# Mutating a minibinder against a bacterial toxin 50 domain

The starting design was a 72-residue helical minibinder set against a bacterial toxin 50 domain-containing protein. All structures and binding outcomes here were computed, and none was measured in an experiment.

Target sequence: MDRKGGETVVGHALQKHAGRNPDIWGKVKGGPDQINQMALKHLQEILDAPGEFHRVKNPRGIEFLEKKLSDGRGVRLNLDGTFKGFIDQ

Starting binder: MNEEDFEINRRIMRVLLRYPEIAKEGGEIFDKAQEFFAKKSRNNEELRKKLKGMNDEELYTAVIKFVKEEAQ

Predicted complex (target, then binder):
Amino acid sequence: MDRKGGETVVGHALQKHAGRNPDIWGKVKGGPDQINQMALKHLQEILDAPGEFHRVKNPRGIEFLEKKLSDGRGVRLNLDGTFKGFIDQ
Amino acid sequence: MNEEDFEINRRIMRVLLRYPEIAKEGGEIFDKAQEFFAKKSRNNEELRKKLKGMNDEELYTAVIKFVKEEAQ
Repeated sequence: MDRKGGETVVGHALQKHAGRNPDIWGKVKGGPDQINQMALKHLQEILDAPGEFHRVKNPRGIEFLEKKLSDGRGVRLNLDGTFKGFIDQ
Repeated sequence: MNEEDFEINRRIMRVLLRYPEIAKEGGEIFDKAQEFFAKKSRNNEELRKKLKGMNDEELYTAVIKFVKEEAQ
């Protein structure tokens, strides 16, 4: 995956998760700009949907806030509210 | 956890995502804003209070200005 090819942090996260779970995220199509746009749309939809963020801790003890939708899409934020990654479990 | 940082940064995300220009340009500004405000708002109560007092349009404008100044 080429991050210097115009792919953003959010776009990179989508490509990884859609590669593993295309039934949840859809198949990623097009170049870096299209991937980035799809990622921002998913993020917008998750943030706007009903539901709450829940505190979670990874095995290393680092804490995050997560929100998951009934369709399987979710987002993980750092405790300061910035984007960390997508989740689909 | 600093709940005020979480709320202001989450609000910044939602505001940015409402403007079609952000998605249309491919999200680079979104990434830079995330990086900038993670660094700038941390331990900066004066900045947080200032941003919290802005409406959505004012907040968007301020974020774009900060990102452009950092991109020099």

The binder's first helix laid Phe6, Met13 and Leu17 along a largely hydrophobic surface of the target, with Asn9 against the target's Asp80 to Thr82 loop. Its third helix supplied Phe30, Asp31 and Gln34. Each variant below was built on the best design so far, called the baseline, and compared with it.

## Leu17Ala

Leu17Ala rendered the binder less potent in the prediction. Leucine, in the first helix, had packed against the target's Leu40, Leu43 and Gln44 and made a backbone hydrogen bond to Gln44. Alanine lost both Leu43 and that bond, and binder Gly26 lost its hydrogen bond to target Asn36. A methyl group was probably too small to fill the site.

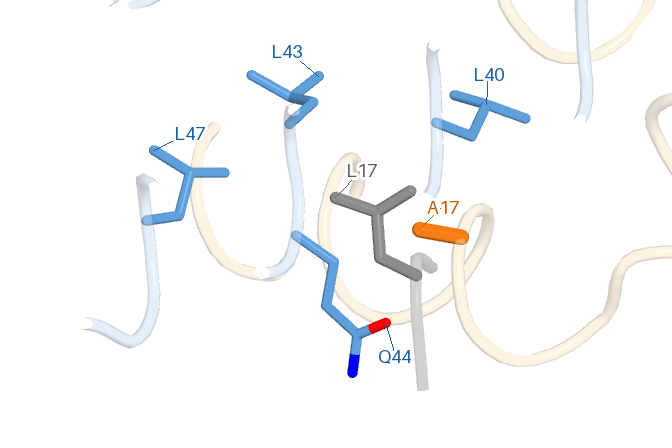
Leu17Ala beside target Leu40, Leu43, Gln44 and Leu47, with the old side chain gray, the new one orange and the target's residues blue. Each close-up shows one of several predicted models, with close polar atoms joined by dashes; the text follows the consensus of the predictions, so the two can differ.

## Leu17Trp

The Leu17Trp variant was predicted to be a far worse binder than the baseline. No reliable bound arrangement emerged, so there were no new contacts to inspect. Taken with the alanine result, this suggests a site of limited size, which leucine fills and a rigid indole overfills.

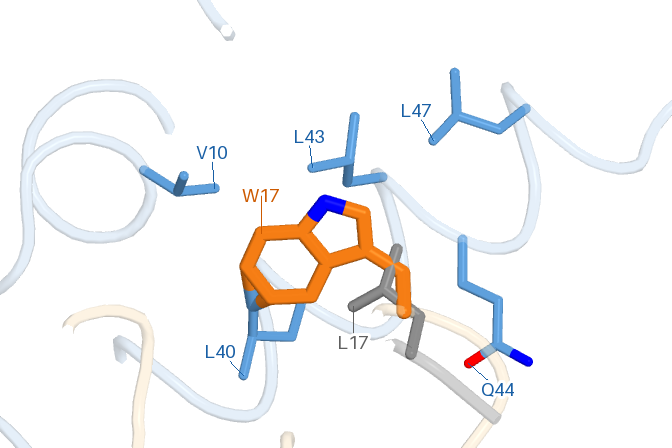
Leu17Trp with target Val10, Leu40, Leu43, Gln44 and Leu47.

## Asn9Tyr

The Asn9Tyr change hurt predicted binding severely and left the docking uncertain. Asparagine had reached from the first helix to hydrogen-bond with the backbone of target Asp80 while resting on Gly81 and Thr82. A short amide suits such a close approach to a loop, where a large ring probably cannot fit or make the same bond.

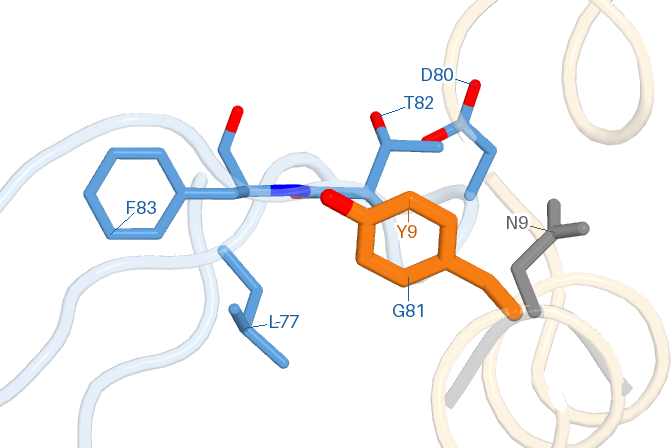
Asn9Tyr, overlaid on the earlier design's pose, with the target's Asp80, Gly81 and Thr82.

## Ala38Asn

Once Ala38Asn was in the sequence, computed affinity was lower. Both side chains, in the third helix, only grazed the target's Asp80 and Thr82. The binder's distant Gly26 lost its hydrogen bond to target Asn36, but the local contacts did not explain the decline.

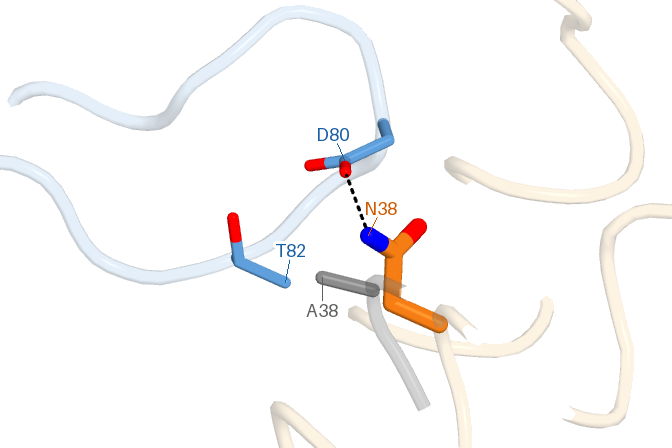
Ala38Asn near target Asp80 and Thr82.

## Phe6Val + Asn9Glu + Asp31Phe

Phe6Val + Asn9Glu + Asp31Phe rendered the binder far less potent in the model, with no dependable pose. Phe6 had nestled among the target's Phe53, Leu65, Leu77, Asp80 and Gly81, a space valine would struggle to fill. Glu9 would bring negative charge toward target Asp80, and Phe31 would replace a side chain that hydrogen-bonded to the backbone of target Val9. Any of these could have contributed.

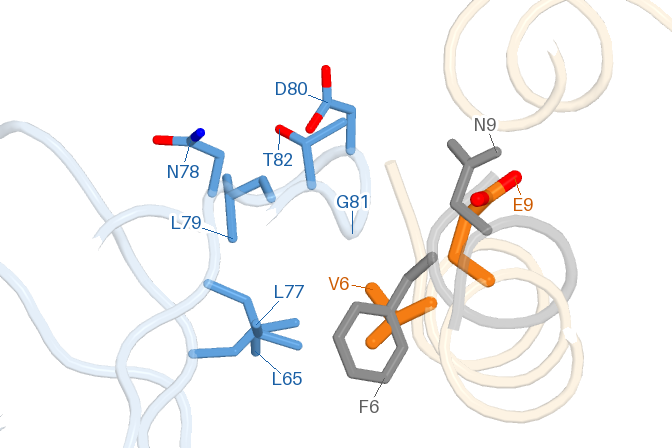
Phe6Val and Asn9Glu with target Leu65, Leu77 and the Asn78 to Thr82 loop.

## Phe6Tyr + Asn9His + Leu17Ala

The Phe6Tyr + Asn9His + Leu17Ala variant was a far worse binder by prediction and could not be placed with confidence. Leu17Ala alone had cost less, which points to added harm from the other mutations. Tyrosine would push a hydroxyl into a mostly nonpolar site, and histidine might crowd the target's loop, but their effects were not separated.

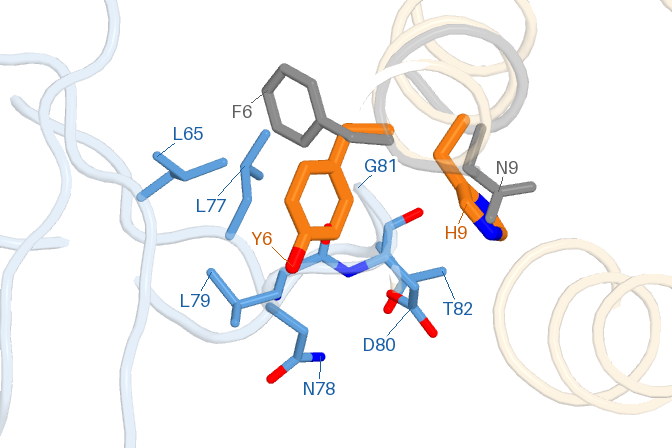
Phe6Tyr and Asn9His, overlaid on the earlier design's pose, with target Leu65, Leu77 and Asn78 to Thr82.

## Glu3Lys + Ala38Lys + Arg42Lys

The Glu3Lys + Ala38Lys + Arg42Lys change helped predicted binding, and this variant became the baseline. Binder position 3 made no lasting contact before or after. Lys38 brushed the target's Asn78, Asp80 and Thr82, while Lys42 gave up the salt bridge that arginine had made with Asp80. The contacts offered no clear reason for the gain, though added positive charge near an acidic loop may have helped.

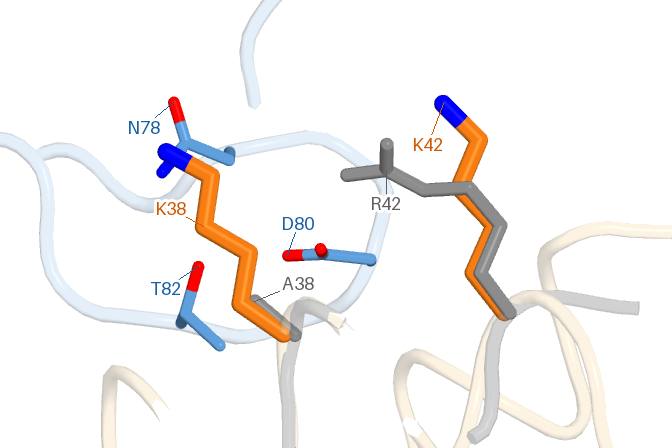
Ala38Lys and Arg42Lys near target Asn78, Asp80 and Thr82.

## Gly26Glu

With Gly26Glu in the sequence, modelled affinity was lower. Glycine, in the loop before the third helix, had made a backbone hydrogen bond to target Asn36, whereas glutamate made no persistent contact. Binder Met13 and Arg14 gained contacts, but Phe6 and Arg10 left target Phe53, and Ala23 lost its bond to target Gln37. Glycine may permit a turn that seats the whole binder.

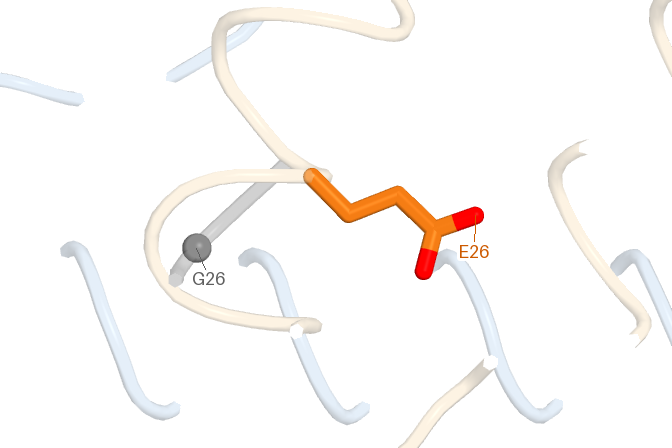
Gly26Glu, with the old binder overlaid on the new pose and no target residue near enough to draw.

## Asn9Gln + Arg14Phe + Gly26Ser

Asn9Gln + Arg14Phe + Gly26Ser made the binder far less potent in the prediction, and no trustworthy complex formed. Glutamine kept the amide but lengthened it, perhaps overshooting the backbone of target Asp80. Phe14 could not form arginine's salt bridge to target Asp48, and Ser26 would restrict the binder's loop. The loss could not be assigned to one mutation.

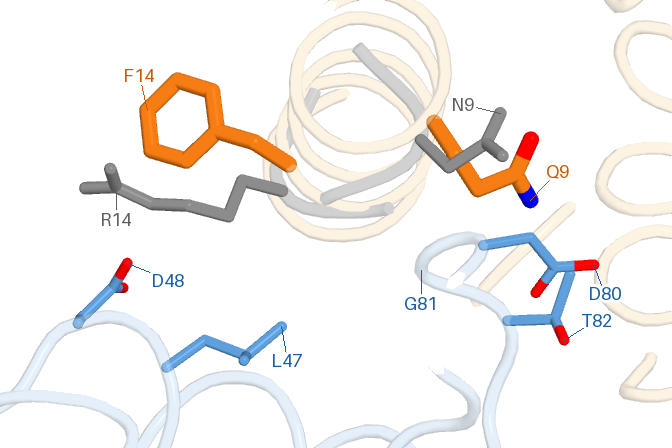
Asn9Gln and Arg14Phe with target Leu47, Asp48, Asp80, Gly81 and Thr82.

## Asp5Gln + Lys24Tyr + Phe30Asp

The Asp5Gln + Lys24Tyr + Phe30Asp variant was computed to be a far worse binder, again with uncertain placement. Asp5 had leaned on target Asp80, and Lys24 had only skimmed target Gln37. Phe30 had packed against the target's Val10, Leu40 and Leu43, so a charge there is the likeliest culprit, although it was not tested alone.

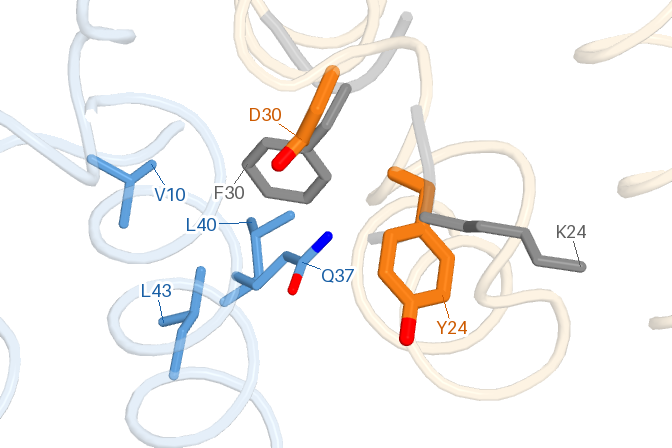
Lys24Tyr and Phe30Asp, overlaid on the earlier design's pose, with target Val10, Gln37, Leu40 and Leu43.

## Phe6Ala + Leu17Ala + Arg18Tyr

The Phe6Ala + Leu17Ala + Arg18Tyr change hurt modelled binding badly. Ala6 touched only target Asp80, abandoning Phe53, Leu65, Leu77 and Gly81, and Ala17 lost target Leu40. Tyr18 packed on target Gln44, which arginine had hardly reached. That new contact apparently could not repay the loss of hydrophobic bulk.

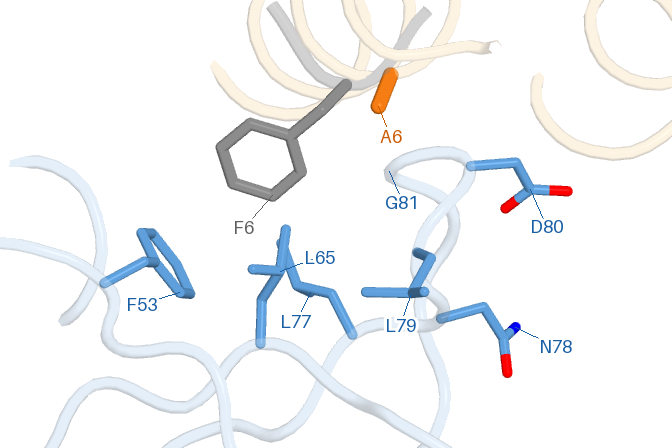
Phe6Ala with target Phe53, Leu65 and Leu77 to Gly81.

## Asp5Glu

Once Asp5Glu was in place, predicted affinity was higher, and the mutation joined the baseline. Glutamate still packed on target Asp80, now with the like charges close together, and binder Phe6 lost touch with target Phe53. These contacts did not explain the gain. Glutamate favors helices more than aspartate does, so it may have steadied the first helix.

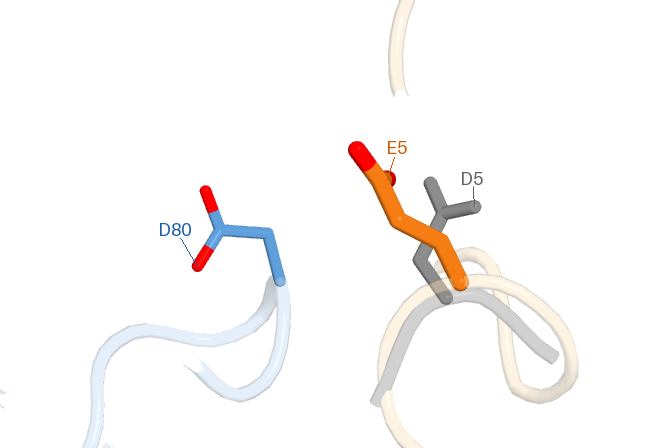
Asp5Glu beside target Asp80.

## Arg14Val + Ala23Met + Asp31Ser

Arg14Val + Ala23Met + Asp31Ser rendered the binder more potent in the model, and all were carried forward. Val14 kept the packing on target Leu47 but dropped the salt bridge to Asp48. Ser31 merely grazed target Thr8, giving up aspartate's salt bridge to Lys4 and hydrogen bond to Val9.

In the second helix, Met23 traded a backbone hydrogen bond to target Gln37 for packing on Leu40 and Gln44, and binder Phe6 regained target Phe53. Added nonpolar contact may have outweighed the lost polar bonds, though no mutation was isolated.

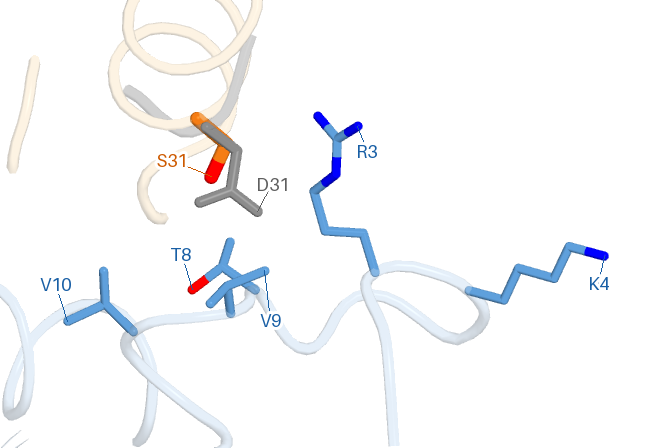
Asp31Ser with target Arg3, Lys4, Thr8, Val9 and Val10.

## Met1Gln + Met23Val + Lys38Tyr

The Met1Gln + Met23Val + Lys38Tyr variant was expected to bind far worse than the baseline. Met1 had covered the target's Arg55, Leu65 and Leu79, whereas glutamine made no stable contact. The shorter Val23 kept target Leu40 but lost Gln44. Lys38 had by now formed a salt bridge with target Asp80, which tyrosine replaced with simple packing. The cost may have been shared among these losses.

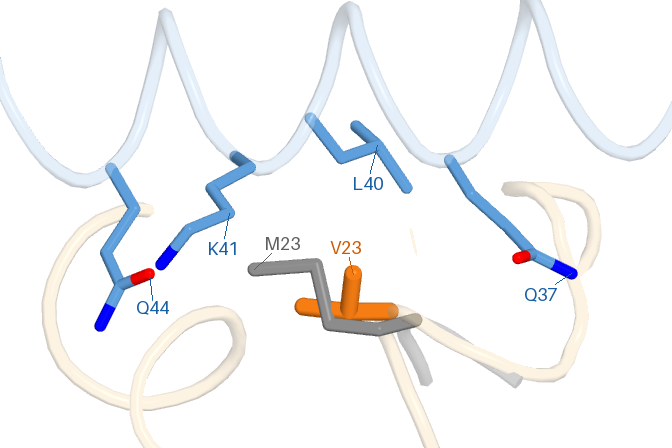
Met23Val with target Gln37, Leu40, Lys41 and Gln44.

## Glu5Lys

The Glu5Lys change was roughly neutral for predicted binding, so Glu5 stayed. Lysine packed on target Asp80 and removed the like-charge pairing, but formed no salt bridge. Charge seemed to matter little here, perhaps because both side chains are long and suit a helix.

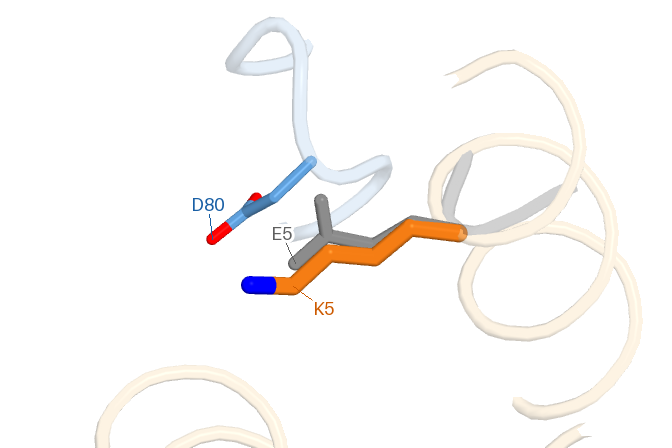
Glu5Lys beside target Asp80.

## Met1Val + Phe30Tyr + Ser31Asn

With Met1Val + Phe30Tyr + Ser31Asn, computed affinity was far lower and the pose unreliable. Valine has less reach than methionine toward the target's Arg55, Leu65 and Leu79, and Tyr30 would add a hydroxyl beside the target's Val10, Leu40 and Leu43. Ser31 had made little contact, so the other mutations are the more plausible causes.

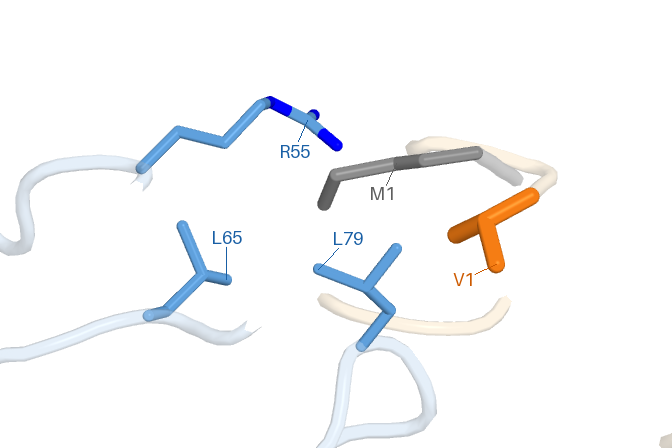
Met1Val with target Arg55, Leu65 and Leu79.

## The final design

The best design carried Glu3Lys + Asp5Glu + Arg14Val + Ala23Met + Asp31Ser + Ala38Lys + Arg42Lys. It was predicted to bind far better than the starting design, with a confidently modelled interface.

Final binder: MNKEEFEINRRIMVVLLRYPEIMKEGGEIFSKAQEFFKKKSKNNEELRKKLKGMNDEELYTAVIKFVKEEAQ

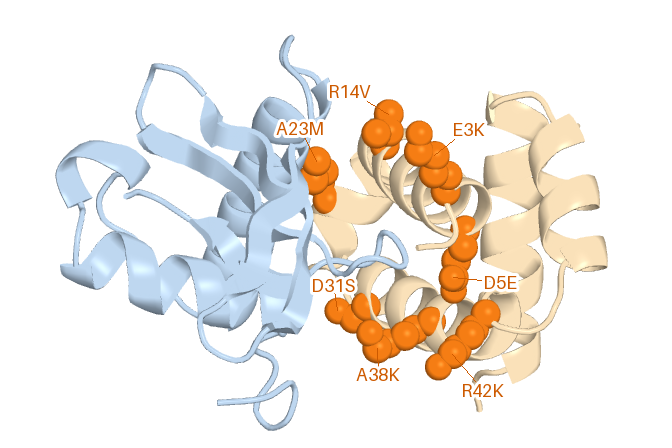
The whole final complex, with the target pale blue, the binder pale orange and side chains that differ from the start as orange spheres.

## What this target wants

The predictions favored well-fitted hydrophobic side chains on the binder: Phe6 against target Phe53, Leu65 and Leu77, Leu17 against Leu40, Leu43 and Gln44, and Phe30 against Val10, Leu40 and Leu43. Methionines at binder positions 1 and 23 extended this surface. Of these positions, only 17 was tested alone, and both shrinking and enlarging it were disfavored.

The target's Asp80 loop appeared to want a short amide at binder position 9, since every variant replacing Asn9 lost a reliable pose. Glycine was preferred to glutamate at binder position 26. Binder position 5 accepted a long side chain of either charge, and Lys38 supplied a salt bridge to target Asp80, while the bridges from binder positions 14, 31 and 42 appeared dispensable.

Overall, the predictions favored adding packing at the edges while avoiding cavities or polar groups at the hydrophobic anchors and extra bulk at binder positions 9 and 17.